Target, a thermonuclease family protein from Rhizobiaceae (possibly a single domain of it): MPVPSVDRQATTAAIDRDAVRPPAPIPAAVQITMCGSGARINCVVDGDTIWLGGQNIRIADIDTPEIFSPQCAAERERGERAARRLQQLVNAGPIELRRGLRDEDRYGRKLRTLHRGGRSLGDILVAEGLARKWDGARRGWCA

Starting binder, a nanobody (VHH): QVQLVESGGGLVQPGRSLRLSCAASGYTISRDLVAWYRQAPGKQRELVASIFSVDNTYYADSVKGRFTISRDNGKNTVYLQMNSLKPEDTAVYYCNVDKLQYWGQGTQVTVSS

This is the structural model for those sequences.
């Protein structure tokens, strides 16, 4: 028996696809990892920055605690939780990228929000206390 | 509903060229990230190239200078032009839009001397 490797997509199972397509195994979904020291292809940098398809994406609707330059240990710990949670959310299924008014920030990162089934993944992180809505002002994470 | 059809693979000799297509329906590719991946037998799937809707591109080091990703918004299609093919390029090639996690059947590229 083949190992169940489920490519769960919101668009899978549509009956209007070519009904005569050859039977083929569904390949395993691409998993996003935590970024390491190598080339960044599909990985999470922190709770509001990822790489997809070799492209650097800033999640434009939120701000998360810093991991690499935190002002306190609590900020780093919450930032690490936000990053791992973002990894879990992205790996849970298909994601739509949405562009706002501006395509890139001043650093050349693509400004996108991430959605699944009409829900912002950033909003999920905010609801869980791991991010704040971006309102134009940076706010601290340390008491 | 998004449907993606990959095509353009085949058997070719080293040094030859192929052009792969990823045609989309029910979805406008010009707004999204499109990526080509490949998987050879016994190897992990690897990113080959990607393109955003505003023509930012990425290429894996192993194909840079030989492969070109491009978009034709009038045909809602993304292409992978593969020049100077090597036996190491032999794989099934898949396209992906955003992170939809849809991997159709792919298109086989075989480069054999």
């Amino acid at each position: 028996m083949p190992v169940p490797s489920v490519d769960r997509q919101a668009t899978t199972a549509a009956i209007d696809r070519d009904a005569v397509r050859p039977p083929a195994p569904i390949p395993a979904a691409v998993q996003i990892t935590m970024c390491g020291s190598g080339a960044r292809i599909n990985c999470v940098v922190d709770g509001d920055t990822i790489w997809l398809g070799g492209q650097n994406i800033r999640i434009a609707d939120i701000d998360t605690p810093e991991i690499f330059s935190p002002q306190c240990a609590a900020e780093r710990e919450r930032g690490e939780r936000a990053a791992r949670r973002l990894q879990q959310l992205v790996n849970a299924g298909p994601i739509e990228l949405r562009r706002g008014l501006r395509d890139e920030d001043r650093y050349g990162r693509k400004l996108r929000t991430l959605h699944r089934g009409g829900r912002s993944l950033g909003d999920i992180l905010v609801a869980e206390g791991l991010a704040r809505k971006w309102d134009g002002a940076r706010r601290g994470w340390c008491a | 509903q998004v449907q993606l059809v990959e095509s353009g693979g085949g058997l070719v000799q080293p040094g030859r060229s192929l052009r792969l297509s990823c045609a989309a329906s029910g979805y406008t590719i010009s707004r999204d990230l499109v990526a080509w991946y490949r998987q050879a037998p016994g190897k992990q799937r690897e990113l080959v190239a990607s393109i955003f809707s505003v023509d930012n591109t990425y290429y894996a080091d192993s194909v840079k200078g030989r492969f070109t990703i491009s978009r034709d918004n009038g045909k809602n299609t993304v292409y992978l032009q593969m020049n100077s093919l090597k036996p190491e390029d032999t794989a099934v090639y898949y396209c992906n839009v955003d992170k939809l996690q849809y991997w159709g059947q792919g298109t086989q590229v075989t480069v054999s001397s």

Residues are numbered sequentially along each chain, not by an antibody scheme. All structures and binding outcomes here come from computation, not experiment.

The site combines target strands and loops. The binder's CDR2 lies against the target's Gly53–Gln55, with its Phe52 on the target's Gln55, Ile57, Leu97, Lys110 and Arg112. CDR3 meets the target's Val90, Ile95 and Leu97, while framework residues cover the target's Pro27, Val30 and Ile41. Each step modifies the incumbent, the best design so far.

## Step 1: Ile51→Asp, Leu100→Ile

The binder's Ile51 only grazes the target's Gln55, and its Leu100 grazes the target's Pro94 and Ile95. The substituted form is predicted to grip less tightly, so the starting design stays.

No reliable pose emerges. Position 51 usually faces a nanobody's core, where a charge could unsettle CDR2.

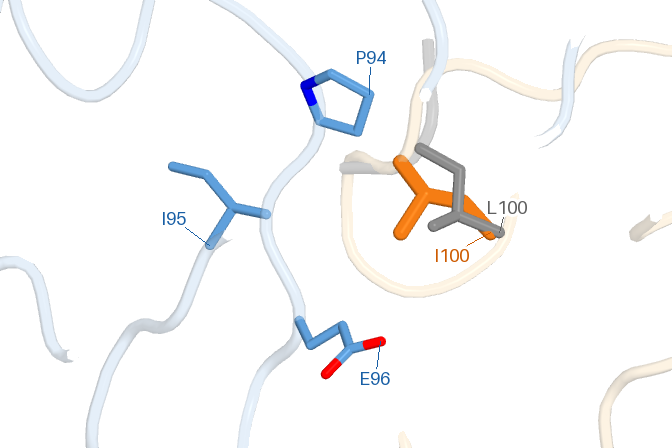
Leu100→Ile overlaid on the parent pose near target Pro94, Ile95 and Glu96, with the old side chain gray, the new one orange and target residues blue. Here and below, any dashes link polar atoms that lie close in one sampled model; the text goes by what most predictions agree on, which may be fewer bonds.

## Step 2: Asp98→Trp, Leu100→Asn

In CDR3, Asp98 rests on the target's Leu97 and hydrogen-bonds to its backbone, while Leu100 makes little contact. With both substitutions installed, the model predicts a far superior binder, which becomes the incumbent.

The pose shifts. Trp98 lies across the target's Ile95, Glu96 and Leu97, and Asn100 bonds to the backbone of the target's Val30. Broader packing and a new polar anchor plausibly outweigh one drawback: the binder's Arg31 now sits near the target's like-charged Arg99.

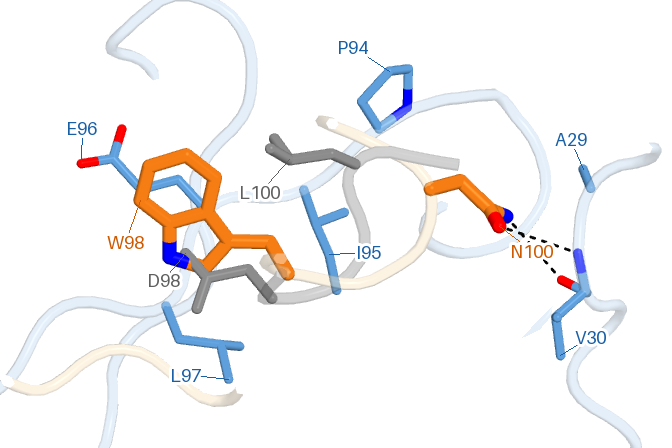
Asp98→Trp and Leu100→Asn with target Val30 and Pro94–Leu97.

## Step 3: Trp98→Asp, Asn100→Leu, Gln101→Arg

Two reversions remove the contacts just gained, and the third substitution replaces Gln101, which rests on the target's Pro94. The predictions class this mutant as affinity-reducing, and it is dropped.

The binder docks differently, with Leu100 on the target's Phe68 and both Asp98 and Arg101 at the target's Arg40. Lost CDR3 contacts and the pairing of two arginines may both contribute.

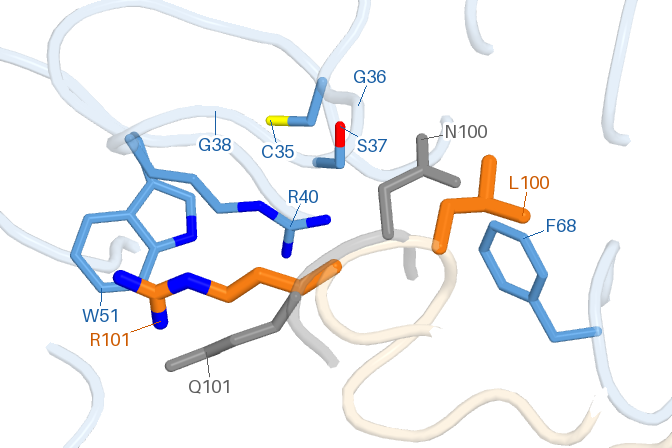
Asn100→Leu and Gln101→Arg near target Arg40 and Phe68, with the parent binder overlaid on the variant's pose.

## Step 4: Ser50→Asn, Asn56→Ser, Trp98→Phe

The binder's Ser50 hydrogen-bonds to the target's Gly53 backbone and Gln55. Its Asn56 bonds to the target's Gln55, Glu104 and Lys110, and its Trp98 covers target residues 95–97. These substitutions are expected to weaken the complex greatly, so the incumbent stands.

The model cannot place this variant with confidence. Ser50 fits closely against the target's backbone, so Asn may be too large, though the other changes could also matter.

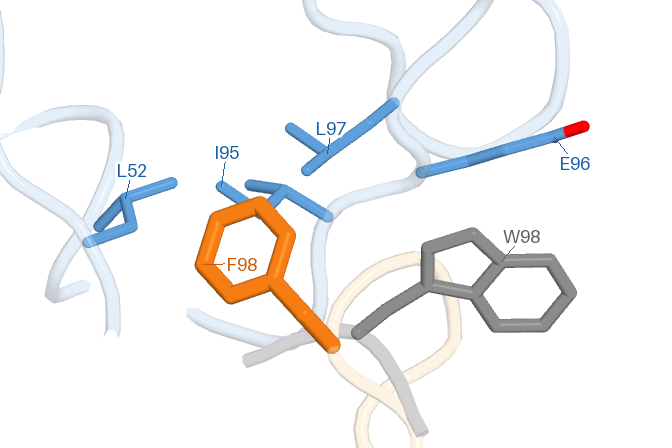
Trp98→Phe overlaid on the parent pose near target Leu52 and Ile95–Leu97.

## Step 5: Leu33→Phe, Phe52→Val, Tyr58→Lys

The binder's Leu33 contacts the target's Leu52, its Tyr58 lies on the target's Ile41 and Gly54, and its Phe52 fills the patch around the target's Ile57. For this variant, predicted affinity falls sharply, and nothing is kept.

There is no dependable pose. Removing both CDR2 rings probably costs much of the buried surface, and Phe33 may crowd its neighbours.

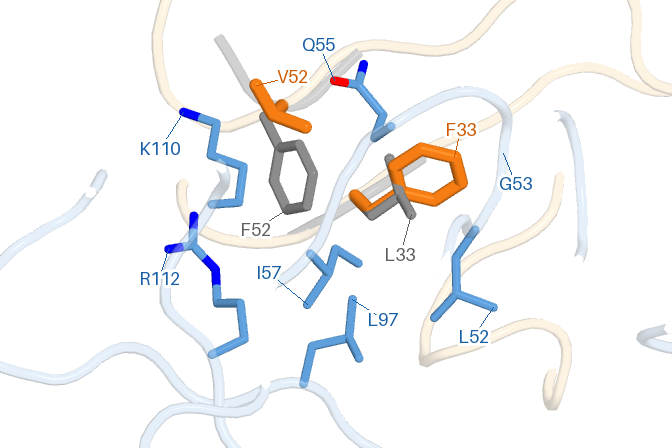
Phe52→Val and Leu33→Phe overlaid on the parent pose near target Leu52, Ile57 and Leu97.

## Step 6: Arg31→Gln, Leu33→Tyr, Phe52→Tyr

The binder's Arg31 is near the target's Arg99, while its Leu33 and Phe52 supply nonpolar packing. The modelled interface is likely far worse than the incumbent's, and the variant is discarded.

Docking is uncertain even with the charge repulsion removed. Tyr33 may be too bulky, or the Tyr52 hydroxyl may be buried without a partner.

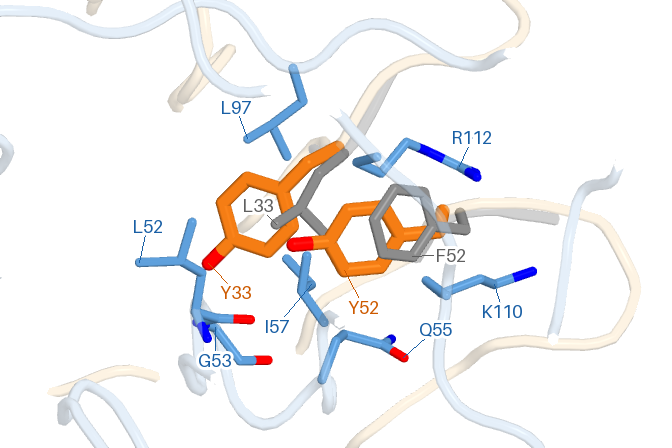
Phe52→Tyr and Leu33→Tyr overlaid on the parent pose near target Leu52, Gln55 and Ile57.

## Step 7: Arg31→His, Ser50→Ile, Asn100→Arg

Alongside Arg31, this replaces the binder's Ser50 and Asn100, which bond to the target's backbone at Gly53 and Val30, respectively. This form is predicted to hold the target much less tightly and is set aside.

No convincing complex forms in the model. Ile cannot reproduce the serine's hydrogen bonds, and Arg may be too long for the space beside the target's Val30.

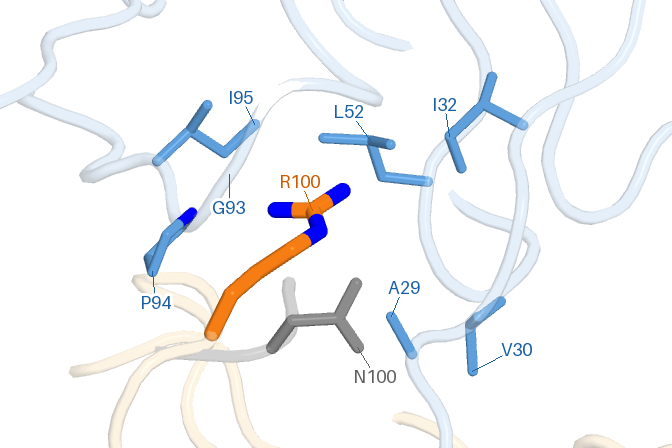
Asn100→Arg overlaid on the parent pose near target Val30, Pro94 and Ile95.

## Step 8: Arg31→Ala, Ser50→Gln, Ile51→Val

The binder's Arg31 still neighbours the target's Arg99, its Ser50 sits on the target's Gly53, and its Ile51 hardly reaches the target's Gln55. With these substitutions, the binder is expected to be far inferior, so the incumbent remains.

The pose is unresolved. Gln can hydrogen-bond, so together with Asn and Ile this suggests a size limit at position 50, although none was tested alone.

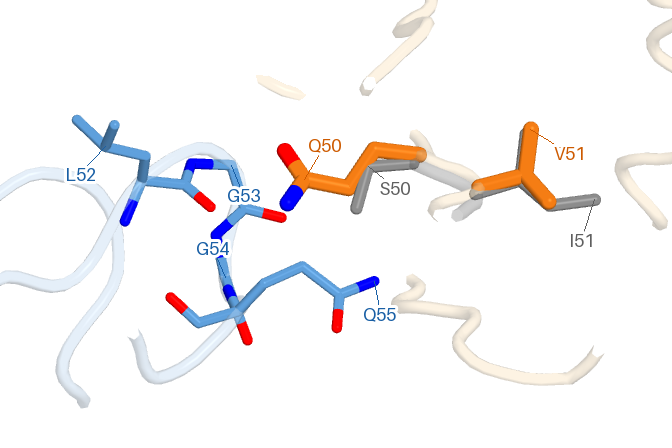
Ser50→Gln and Ile51→Val overlaid on the parent pose near target Gly53–Gln55.

## Step 9: Ser53→Asn, Val54→Ser, Trp98→Asp

The binder's Ser53 and Val54, at the CDR2 tip, make no lasting contact, while its Trp98 covers target residues 95–97. The predictions class this mutant as affinity-enhancing, and all three substitutions carry forward.

Ser54 hydrogen-bonds to the target's Asp103 and Lys110, while Asn53 stays unengaged. Asp98 rests on the target's Glu96 and Leu97 and regains its bond to the Leu97 backbone. The binder's Lys99 gains bonds to the target's backbone at Val30 and Ile95. These polar links probably more than repay the lost ring, so Trp98 appears dispensable here.

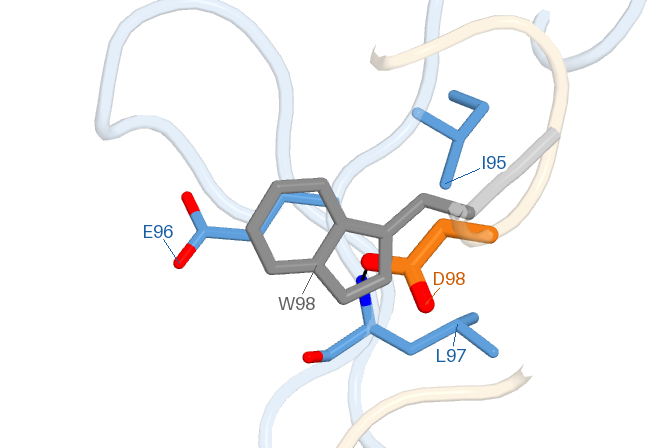
Trp98→Asp near target Ile95–Leu97, with the parent binder overlaid on the variant's pose.

## Step 10: Ser54→His, Asn100→Val

The binder's Ser54 holds the target's Asp103 and Lys110. Its Asn100 nestles against the target's Ala29, Val30 and Pro94, bonding to the Val30 backbone. The pair is expected to weaken the complex severely and is not kept.

The model settles on no pose. His may not fit where Ser does, and Val has no polar side chain, so two anchors may be lost together.

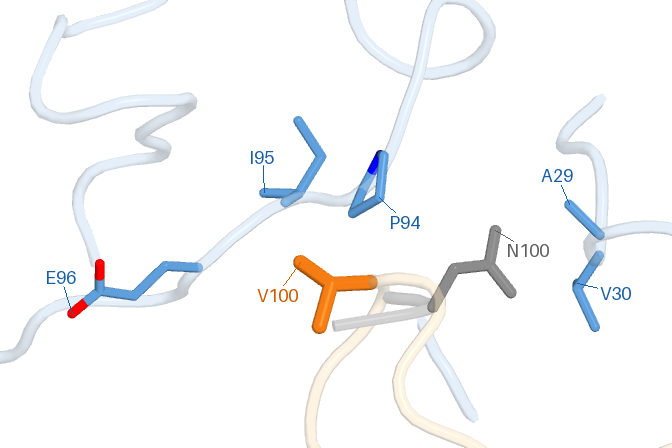
Asn100→Val overlaid on the parent pose near target Ala29, Val30 and Pro94.

## Step 11: Phe52→Glu, Asn100→Trp, Gln101→Trp

The binder's Phe52 occupies its patch by the target's Ile57 and Leu97, its Asn100 holds the target's Val30, and its Gln101 skims target residues 94–96. Predicted affinity drops steeply, leaving the incumbent in place.

No placement is trustworthy. Although the target's Lys110 and Arg112 are nearby, Glu52 would likely bury a charge against hydrophobic residues. Adjacent tryptophans may also overfill CDR3's space.

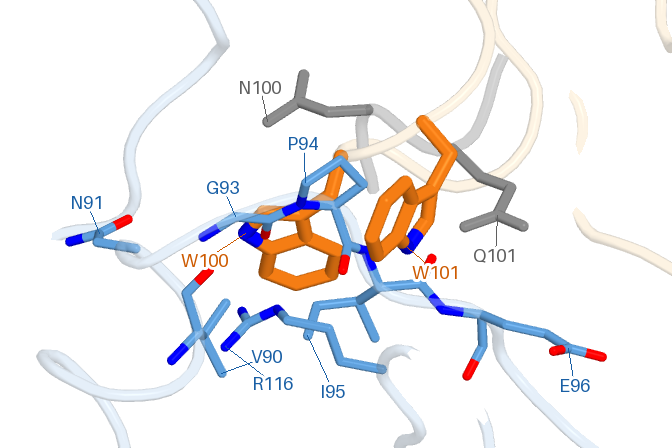
Asn100→Trp and Gln101→Trp overlaid on the parent pose near target Val90 and Pro94–Glu96.

## Step 12: Asn56→Ser, Asp98→Trp, Asn100→Pro

The binder's Asn56 bonds to the target's Gln55, Glu104 and Lys110. Its Asp98 and Asn100 bond to the target's backbone at Leu97 and Val30, respectively. The modelled interface is likely better than the incumbent's, and this variant takes over.

The pose shifts, and Trp98 finds a different home among the target's Val30, Gln31, Ile32, Asn42, Leu52 and Val90, hydrogen-bonding to the Val90 backbone. This largely nonpolar pocket suits an indole. Pro100 only brushes the target's Pro94, so any benefit may come from shaping the loop. Ser56 keeps the backbone bond to the target's Gln55 and adds a bond to the target's Arg112.

In CDR1, Arg31 now forms a salt bridge with the target's Glu96, and Asp32 meets the target's Pro94. Some packing is lost, including the binder's Tyr37 on the target's Val30 and its Phe52 on the target's Lys110.

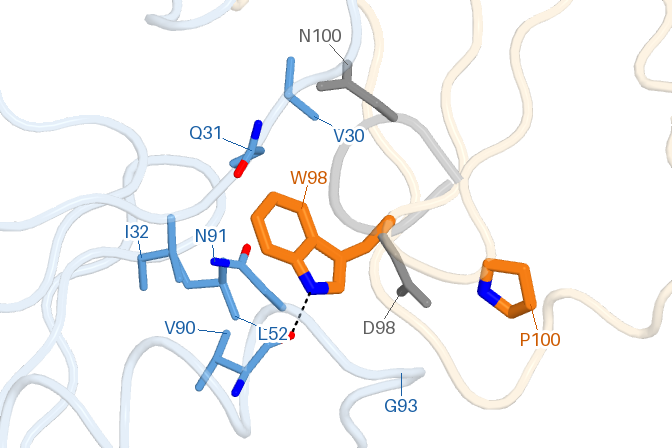
Asp98→Trp and Asn100→Pro near target Val30, Ile32, Leu52 and Val90, with the parent binder overlaid on the variant's pose.

## Step 13: Ile51→Leu, Phe52→Glu, Tyr58→Asp

The binder's Phe52 now contacts the target's Leu52, Gln55, Ile57, Ile95 and Leu97. Its Tyr58 covers the target's Gly53–Gln55, and its Ile51 remains marginal. This form is predicted to grip far less tightly and is dropped.

It has no reliable pose, probably because acids replace two rings on mostly uncharged surface.

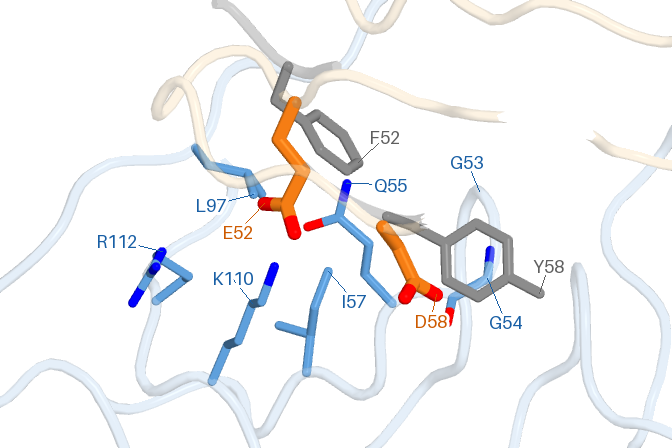
Phe52→Glu and Tyr58→Asp overlaid on the parent pose near target Gly53–Gln55, Ile57 and Leu97.

## Step 14: Arg31→Met, Trp98→Asp, Gln101→Glu

The binder's Arg31 pairs with the target's Glu96, and its Trp98 fills the pocket. Its Gln101 lies on the target's Ala29 and Val30, bonding to the Val30 backbone. With these installed, the model predicts a much poorer binder, and the incumbent holds.

Docking becomes uncertain. Asp98 is acceptable beside the target's Leu97 in step 9, but here it would presumably leave the pocket empty just as the salt bridge is lost.

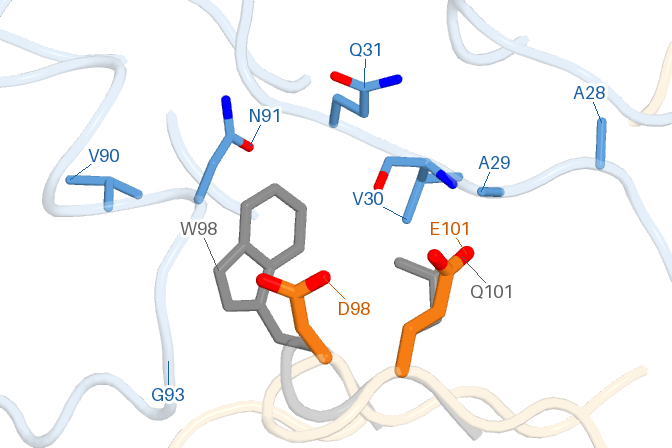
Trp98→Asp and Gln101→Glu overlaid on the parent pose near target Ala29, Val30 and Val90.

## Step 15: Arg31→Lys, Ser54→Asn

The binder's Arg31 forms its salt bridge with the target's Glu96, while its Ser54 now only grazes the target's Leu97. The predictions class this mutant as roughly affinity-neutral, so the incumbent is retained.

Lys31 still touches the target's Glu96, but without the salt bridge. Asn54 rests on the target's Leu97 and bonds through its backbone to the target's Arg99. The loss and gain may cancel.

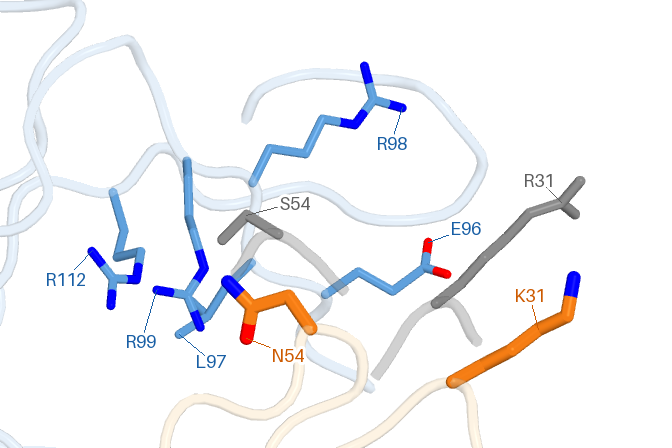
Arg31→Lys and Ser54→Asn with target Glu96, Leu97 and Arg99.

## What the predictions favor

The best design comes from step 12 and carries Ser53→Asn, Val54→Ser, Asn56→Ser, Asp98→Trp and Leu100→Pro. It has a confidently modelled interface and is predicted to bind far better than the start.

Final sequence: QVQLVESGGGLVQPGRSLRLSCAASGYTISRDLVAWYRQAPGKQRELVASIFNSDSTYYADSVKGRFTISRDNGKNTVYLQMNSLKPEDTAVYYCNVWKPQYWGQGTQVTVSS

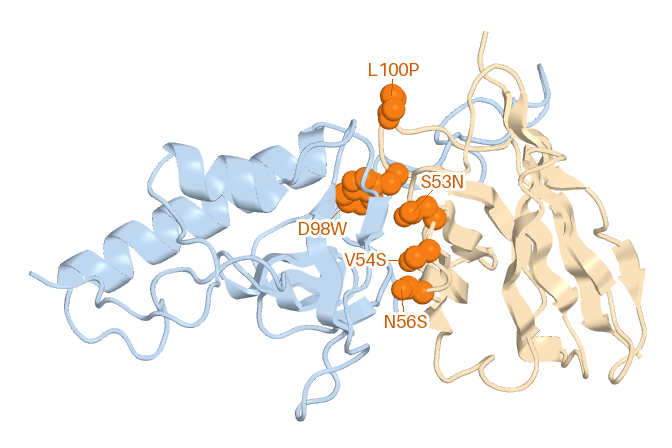
The final complex, with the target pale blue, the binder pale orange and side chains that differ from the start as orange spheres.

Because substitutions always come in groups, individual preferences are inferences. The predictions favor two hydrophobic anchors on the binder: Phe52 against the target's Ile57, Ile95 and Leu97, and Trp98 between the target's Val30, Leu52 and Val90. That pocket is reached in the design that also carries Pro100 and Ser56.

Around the target's Gly53–Gln55, they favor a small hydrogen-bonding Ser50, flanked by nonpolar Leu33 and aromatic Tyr58. At the rim, they favor small polar residues at binder positions 54 and 56 and a basic residue at 31 facing the target's Glu96. The binder's Lys99 and Gln101 bond to the target's Val30 backbone, and its framework Trp103 covers the target's Pro27 and Val30.

The predictions argue against enlarging binder positions 33 or 50, replacing the rings at 52 or 58, putting a charge at 51, crowding positions 100 and 101, or placing an acid at 98 once that position faces the pocket.